Designing a minibinder against a Mesorhizobium membrane-anchored protein

An arginine in an exposed loop marked this site on a membrane-anchored protein from Mesorhizobium, with tryptophans, other basic residues and a hydrophobic N-terminal stretch around it. The structures and binding effects described here all came from prediction, and none was measured.

Target sequence: MKTPLLDFLPIFSKPTLRLPRATGPALVMGSAPNFRLPEGHGVDWALVTVNASQLLAETFGLRLPDIAVIRRGILVGASEQDFYKRDLLKGRQAKHLIVPVWPDVEDKLKAGCRTFNYGFDTLQALTKWQLANIVWRLSGKYHVSRGWHRKISTGAFAIMLTRFAGFAPVVVSGFSLSQAGHGYDTRNAFRYHADEDAELLRLVVSRGEPIYAEDRDFAAETGLPLWQGQMP

Starting binder, 73 residues: SELEEAARVLEDMAEAVEEELDYDDEYDYYEYDEDYGGLSEEAFEALDREEIEEYETMYELLEAYLELVRAAA

Here is the predicted structure of the unmutated complex.
Amino acid sequence: MKTPLLDFLPIFSKPTLRLPRATGPALVMGSAPNFRLPEGHGVDWALVTVNASQLLAETFGLRLPDIAVIRRGILVGASEQDFYKRDLLKGRQAKHLIVPVWPDVEDKLKAGCRTFNYGFDTLQALTKWQLANIVWRLSGKYHVSRGWHRKISTGAFAIMLTRFAGFAPVVVSGFSLSQAGHGYDTRNAFRYHADEDAELLRLVVSRGEPIYAEDRDFAAETGLPLWQGQMP
Amino acid sequence: SELEEAARVLEDMAEAVEEELDYDDEYDYYEYDEDYGGLSEEAFEALDREEIEEYETMYELLEAYLELVRAAA
Repeated sequence: MKTPLLDFLPIFSKPTLRLPRATGPALVMGSAPNFRLPEGHGVDWALVTVNASQLLAETFGLRLPDIAVIRRGILVGASEQDFYKRDLLKGRQAKHLIVPVWPDVEDKLKAGCRTFNYGFDTLQALTKWQLANIVWRLSGKYHVSRGWHRKISTGAFAIMLTRFAGFAPVVVSGFSLSQAGHGYDTRNAFRYHADEDAELLRLVVSRGEPIYAEDRDFAAETGLPLWQGQMP
Repeated sequence: SELEEAARVLEDMAEAVEEELDYDDEYDYYEYDEDYGGLSEEAFEALDREEIEEYETMYELLEAYLELVRAAA
């Protein structure tokens, strides 16, 4: 659903990514143990990693993400998980670092990266409104969240961001909604991520976007078509 | 029409923002959020206050645009 009239309103203009114009296939890689390289994957595929998933990518010989989507907390936060993830990423790099943020400014994020020597060619912080715009353009739903309420996962956003950037097909691997829920499902907070992720991904599928799941269980959870590789 | 479709989109967006403004977060779950966990209560409250102010500004903007689009329709 597109309404050109809204593009004249500054808050609804299409976000400009600090990326080369994207073409061709992309792998969006999460950290779940079900990760497998998609059938037909090769050097011509862009690599998109989520948070610390580039550590897993290295074990498959994929050393340099074209895009790394890293939450602000890993770069500048103070939780034990933030310090742990930062230590894992120490000394690594990506070509293009995208940070879905509120309310940090890019200079603060760059300073955070320097503390653990994380390198990049470009860094771009996205405001919550730019996130909502990207999600709206992919799903048709204007999805906003305040604080943690109805917040989607970094992985779900990275999937939509990758398609928004222009890659096709987009194949996702290393994601599970059931595993994301199990770690914290004694309280409903993390189930909100799984519910919102599934809803938005189903909407994106209903619009015919070329996004595929490598994993059968994730395909079933989200409605994403299963990736079958190029047909012989 | 294009103006009628724009009005529907603006209505949906304003409603989504208003719902987030109406949500009363008692801070019960912020400790488990990946971006807010590890913040002091004071730091979280300051961020939430800034976010509420931005959402109020956005809501007013969306309503103003909706009024203009409806007047032009």

Each step altered the reference, meaning the best design so far, and was compared with it. Substituted positions are the binder's, and their contact partners are the target's.

1. The substitutions were Y to F at position 29, which lay against target W148, and L to D at position 61, which touched target I11. Predicted binding was much weaker, and no reliable complex emerged. A charge beside I11 may have been costly, though the two changes were not separated.

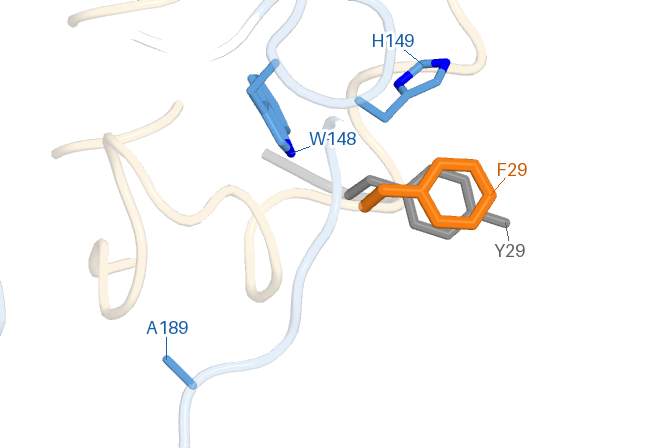
Y to F at position 29 near target W148, H149 and A189, with the old side chain gray, the new one orange and target residues blue. Throughout, dashed lines are the polar contacts of just the one model drawn; the description keeps to bonds found in a majority of the models.

2. Y to K at position 32 accompanied G to Q at position 37. The tyrosine had hydrogen-bonded to target R187, while the glycine grazed S79 and D82. Predicted affinity increased, making this the reference. The lysine only brushed target A189 and the glutamine S79, so the contacts did not explain the gain.

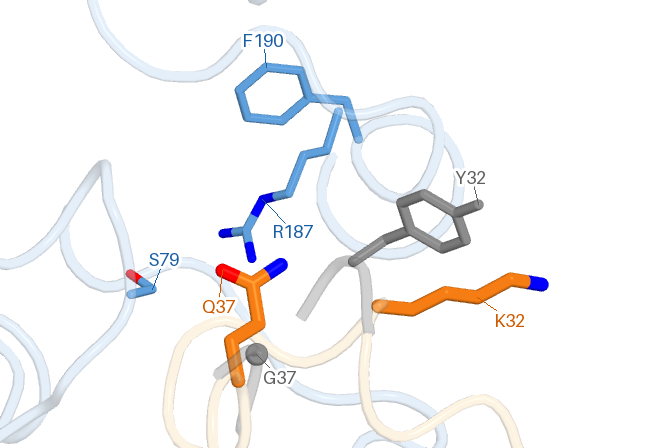
Y to K at position 32 and G to Q at 37, with target S79, R187 and F190.

3. This step combined E to M at position 19, D to L at 33, E to R at 54 and M to Y at 58. The acids had paired with target R150, K151 and K128, respectively, and the methionine touched I11 and W129. The set was predicted to be severely damaging, and its placement was uncertain. Stripping acids from a basic surface was a plausible cause.

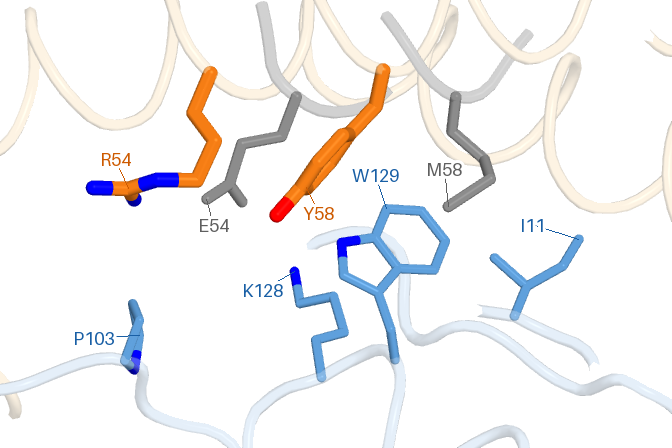
M to Y at position 58 and E to R at 54, with target I11, P103, K128 and W129.

4. The substitutions were E to R at position 2, V to T at 17, E to F at 51 and I to L at 52. Binder E2 had hydrogen-bonded to the target L5 backbone, V17 grazed W129, E51 bound K128 and the G147 backbone, and I52 touched R146. Predicted affinity decreased sharply, leaving no trustworthy structure. Phenylalanine could not supply the polar bonds at 51, which may have contributed.

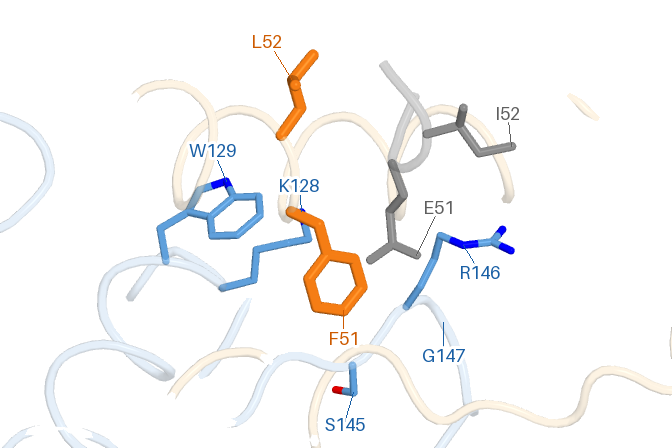
E to F at position 51 and I to L at 52, overlaid on the earlier pose, with target K128, W129 and S145 to G147.

5. E to R at position 5 came with Y to L at 23 and Y to T at 65. Binder E5 had skimmed target T3, Y23 touched H149 and bonded to R146 through its backbone, and Y65 covered L9 and I11. The combination was predicted to be tolerated, with little change, and the reference stayed. The leucine still met H149 and the arginine reached M1, while the threonine hardly reached L9. Small gains and losses may have cancelled.

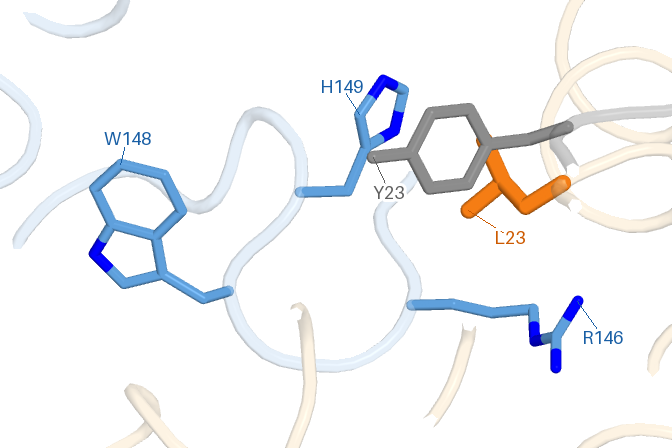
Y to L at position 23, with target R146, W148 and H149.

6. M to F at position 13 was paired with Y to L at 36. The methionine had sat among target F12, W136 and Y142, and the tyrosine against W102 and G147. The pair was expected to reduce affinity. The phenylalanine lost W136 and the leucine lost W102, suggesting poorer packing at both tryptophans.

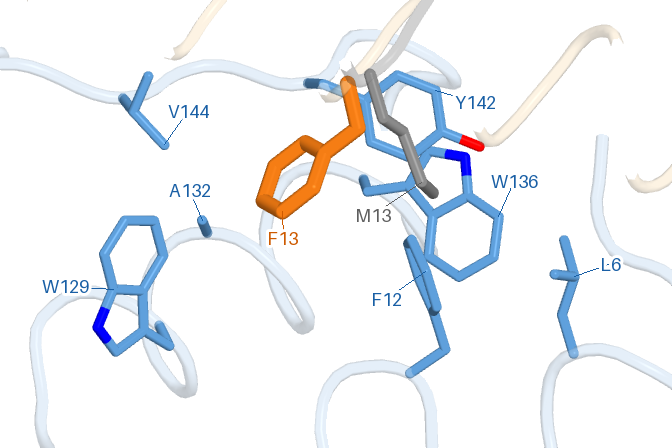
M to F at position 13, with target residues including F12, W136 and Y142.

7. The step made D to V at position 35, L to V at 47, Y to F at 55 and L to F at 62. Binder D35 had formed salt bridges with target R71 and K151, L47 touched W102, Y55 hydrogen-bonded to the S145 backbone, and L62 touched F12. Predicted binding was far weaker, with no dependable arrangement. Losing the carboxylate and the hydroxyl was a possible reason.

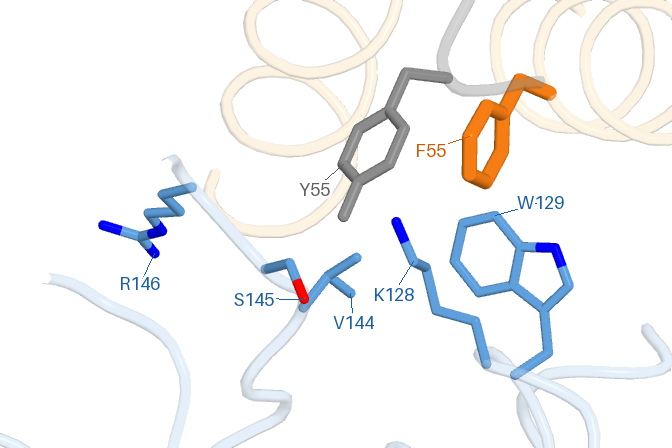
Y to F at position 55, with target K128, W129 and V144 to R146.

8. A to L at position 6 and A to T at 16 replaced small residues that skimmed target T3, L5 and L6, and Y142 and V144, respectively. They were predicted to weaken binding. The leucine packed against target L5 and L6, and the threonine made only glancing contact. Binder E2, V9 and L10 lost packing, so the first helix may have shifted.

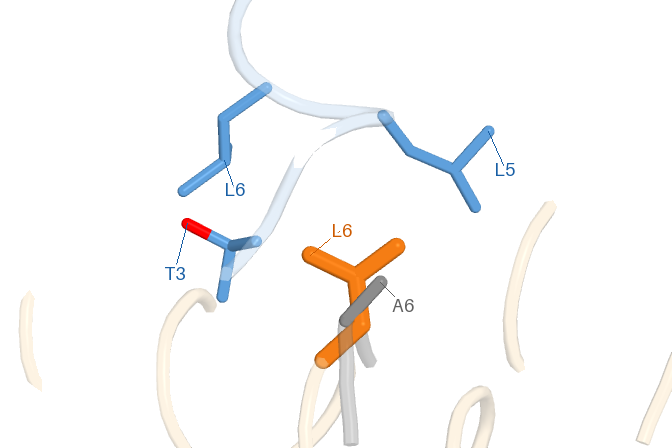
A to L at position 6, with target T3, L5 and L6.

9. The substitutions were M to R at position 13, E to G at 20, Y to L at 23 and A to I at 73. Binder M13 had occupied the target's aromatic cluster, E20 bound R146, H149 and R150, Y23 touched H149, and A73 had no consistent partner. Predicted affinity decreased greatly. The glycine kept only a backbone bond to R146, and the arginine sat among F12, W136 and Y142. The lost acid and a charge among those rings were both likely costs.

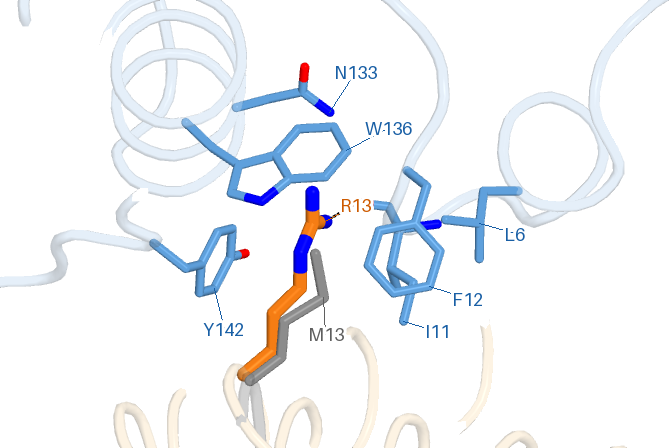
M to R at position 13, with target residues including I11, F12, W136 and Y142.

10. M to R at position 13, E to G at 20 and Y to L at 23 were made again from the same contacts, now with M to Q at 58, which had touched target I11 and W129. This set was expected to reduce affinity drastically, and the complex could not be placed reliably. The shared changes at 13 and 20 remained the likeliest causes.

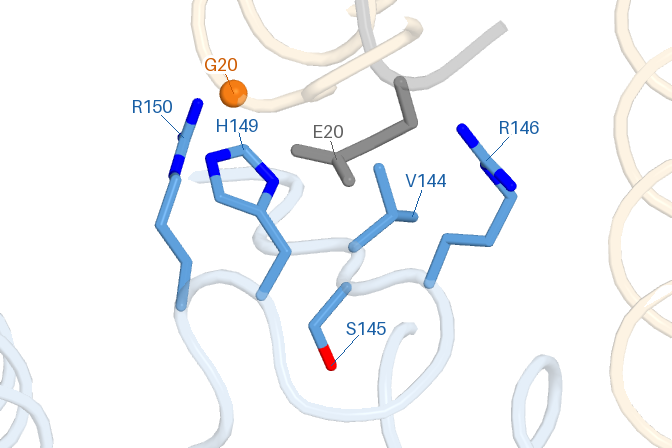
E to G at position 20, overlaid on the earlier pose, with target V144 to R146, H149 and R150.

11. D to L at position 33 was combined with M to F at 58. The aspartate had bound target K151 and the W148 backbone, and the methionine touched I11 and W129. Both together were predicted to be highly damaging, and no credible binding mode appeared. As in step 3, either the missing acid or a ring at 58 could have been responsible.

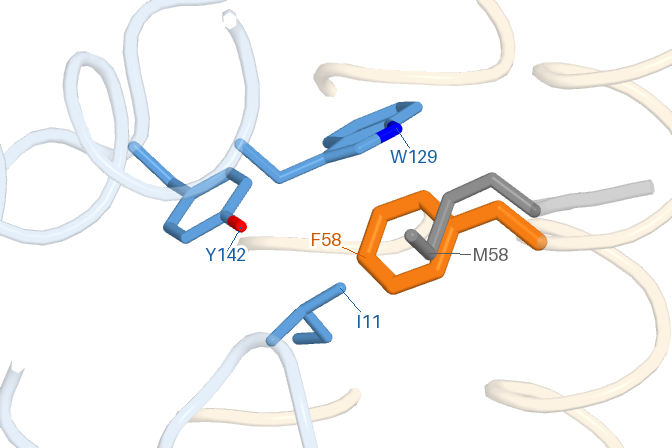
M to F at position 58, with target I11, W129 and Y142.

12. This step joined Y to D at position 29, E to D at 51, Y to H at 55 and M to Q at 58. Binder Y29 had touched target W148, E51 bound K128 and G147, Y55 bonded to S145, and M58 touched I11 and W129. The set was predicted to strengthen binding and became the reference. Binder D51 and H55 preserved their polar bonds, Q58 added one to target Y142, and D29 had no lasting contact. Binder D25 also gained a salt bridge with R146. Extending the polar network probably helped, although no substitution was isolated.

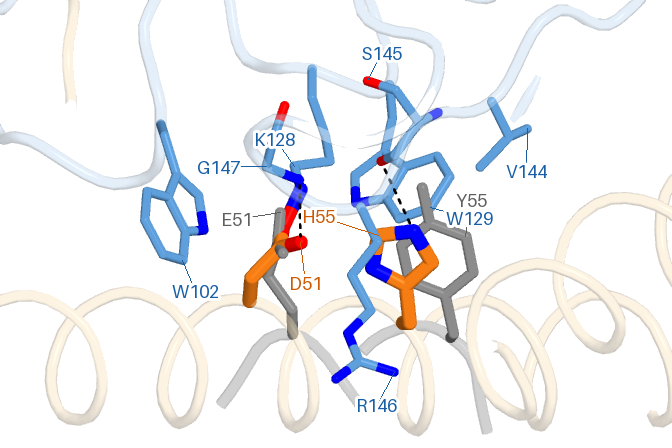
Y to H at position 55 and E to D at 51, with target residues including W102, K128, S145 and G147.

13. D to N at position 35 accompanied L to Y at 62. The aspartate had paired with target R71 and K151, and the leucine touched I11 and F12. Predicted binding was much weaker. The tyrosine added a hydrogen bond to Y142, but the asparagine lost the salt bridges. Together with step 7, this suggested a need for charge at 35, though both steps also enlarged residue 62.

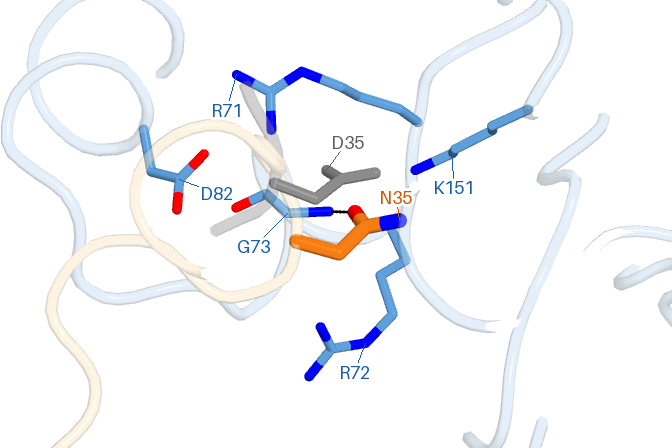
D to N at position 35, with target R71 to G73, D82 and K151.

14. M to W at position 13, facing target F12, W136 and Y142, came with Y to L at 23, facing R146 and H149. Predicted affinity decreased. The tryptophan added contact with I11 and the leucine kept its partners, but binder E2 and E20 lost hydrogen bonds to L5 and H149. A slight shift of the first helix was one possible explanation.

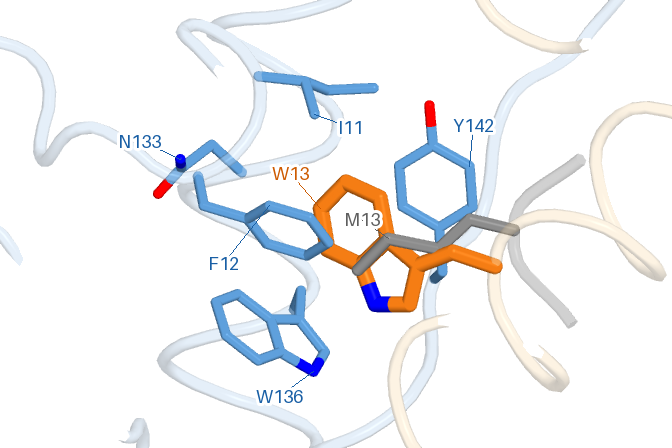
M to W at position 13, with target I11, F12, N133, W136 and Y142.

15. The substitutions were Q to Y at position 37, L to Q at 47 and E to M at 50. Only the glutamine had consistently approached the target, brushing S79 and Q81. They were predicted to weaken binding greatly, and the pose was unreliable. These sparse contacts offered no explanation.

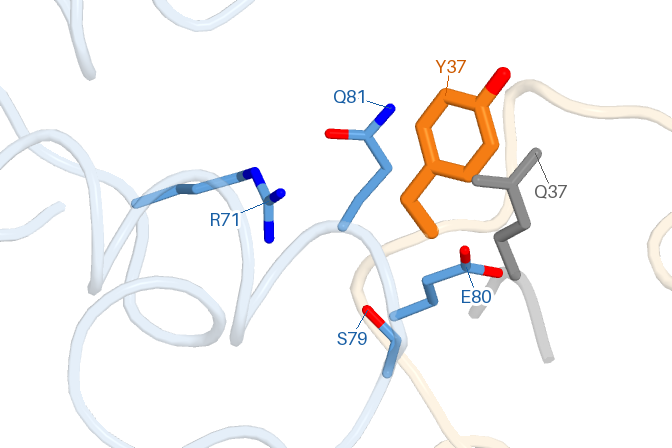
Q to Y at position 37, with target R71 and S79 to Q81.

16. A to I at position 6, V to I at 9 and M to W at 13 changed residues touching target L5, L6 and the aromatic cluster, respectively. The set was expected to enhance affinity and became the reference. Both isoleucines reached target F12, binder I9 also met M1 and W136, and the tryptophan retained F12, W136 and Y142. Given steps 8 and 14, the benefit seemed to depend on how neighbouring side chains fitted together, beyond added bulk.

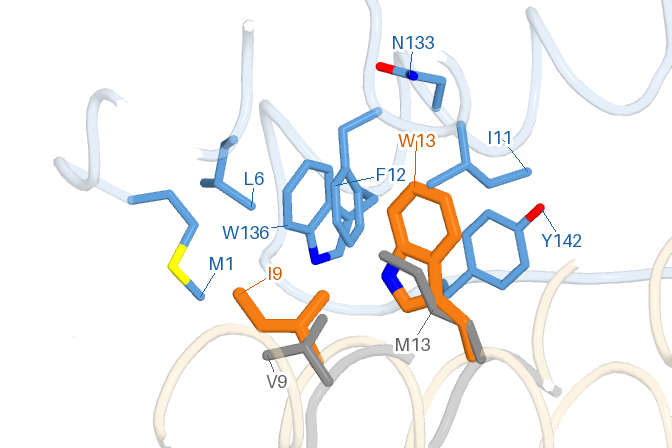
M to W at position 13 and V to I at 9, with target residues including M1, L6, F12 and W136.

The step 16 design was the best overall and carried the substitutions from steps 2, 12 and 16. Its interface was modelled with confidence, and its predicted binding was far stronger than that of the start.

Final binder: SELEEIARILEDWAEAVEEELDYDDEYDDYEKDEDYQGLSEEAFEALDREDIEEHETQYELLEAYLELVRAAA

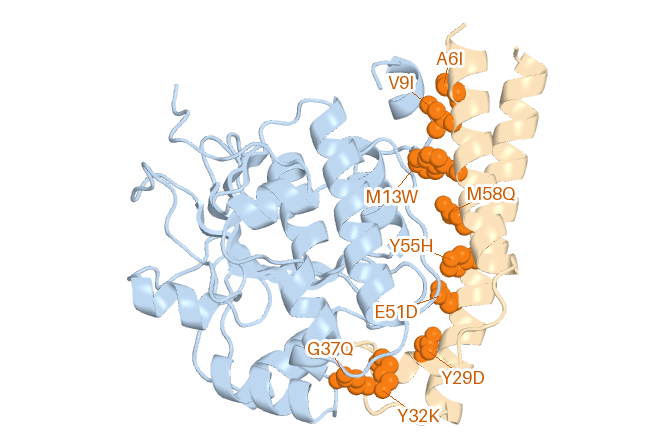
The final complex, with the target pale blue, the binder pale orange and side chains differing from the start as orange spheres.

The predictions favored a binder with a hydrophobic face and an acidic one. On the first, binder I6, I9 and W13 together covered target L5, L6, F12, W136 and Y142, while L61, L62 and Y65 covered I11. On the second, binder E19 and E20 paired with target R150, D33 with K151, D35 with R71 and K151, D48 with R146, and D51 with K128. Hydrogen-bonding side chains suited positions 55 and 58, where histidine met the target S145 backbone and glutamine met Y142, and tyrosine at 36 lay against W102.

The predictions disfavored sets that neutralized those acids, placed charge at 13 or 61, or put aromatic rings at 58 or 62. Because every step changed several residues, these preferences were inferred from combinations.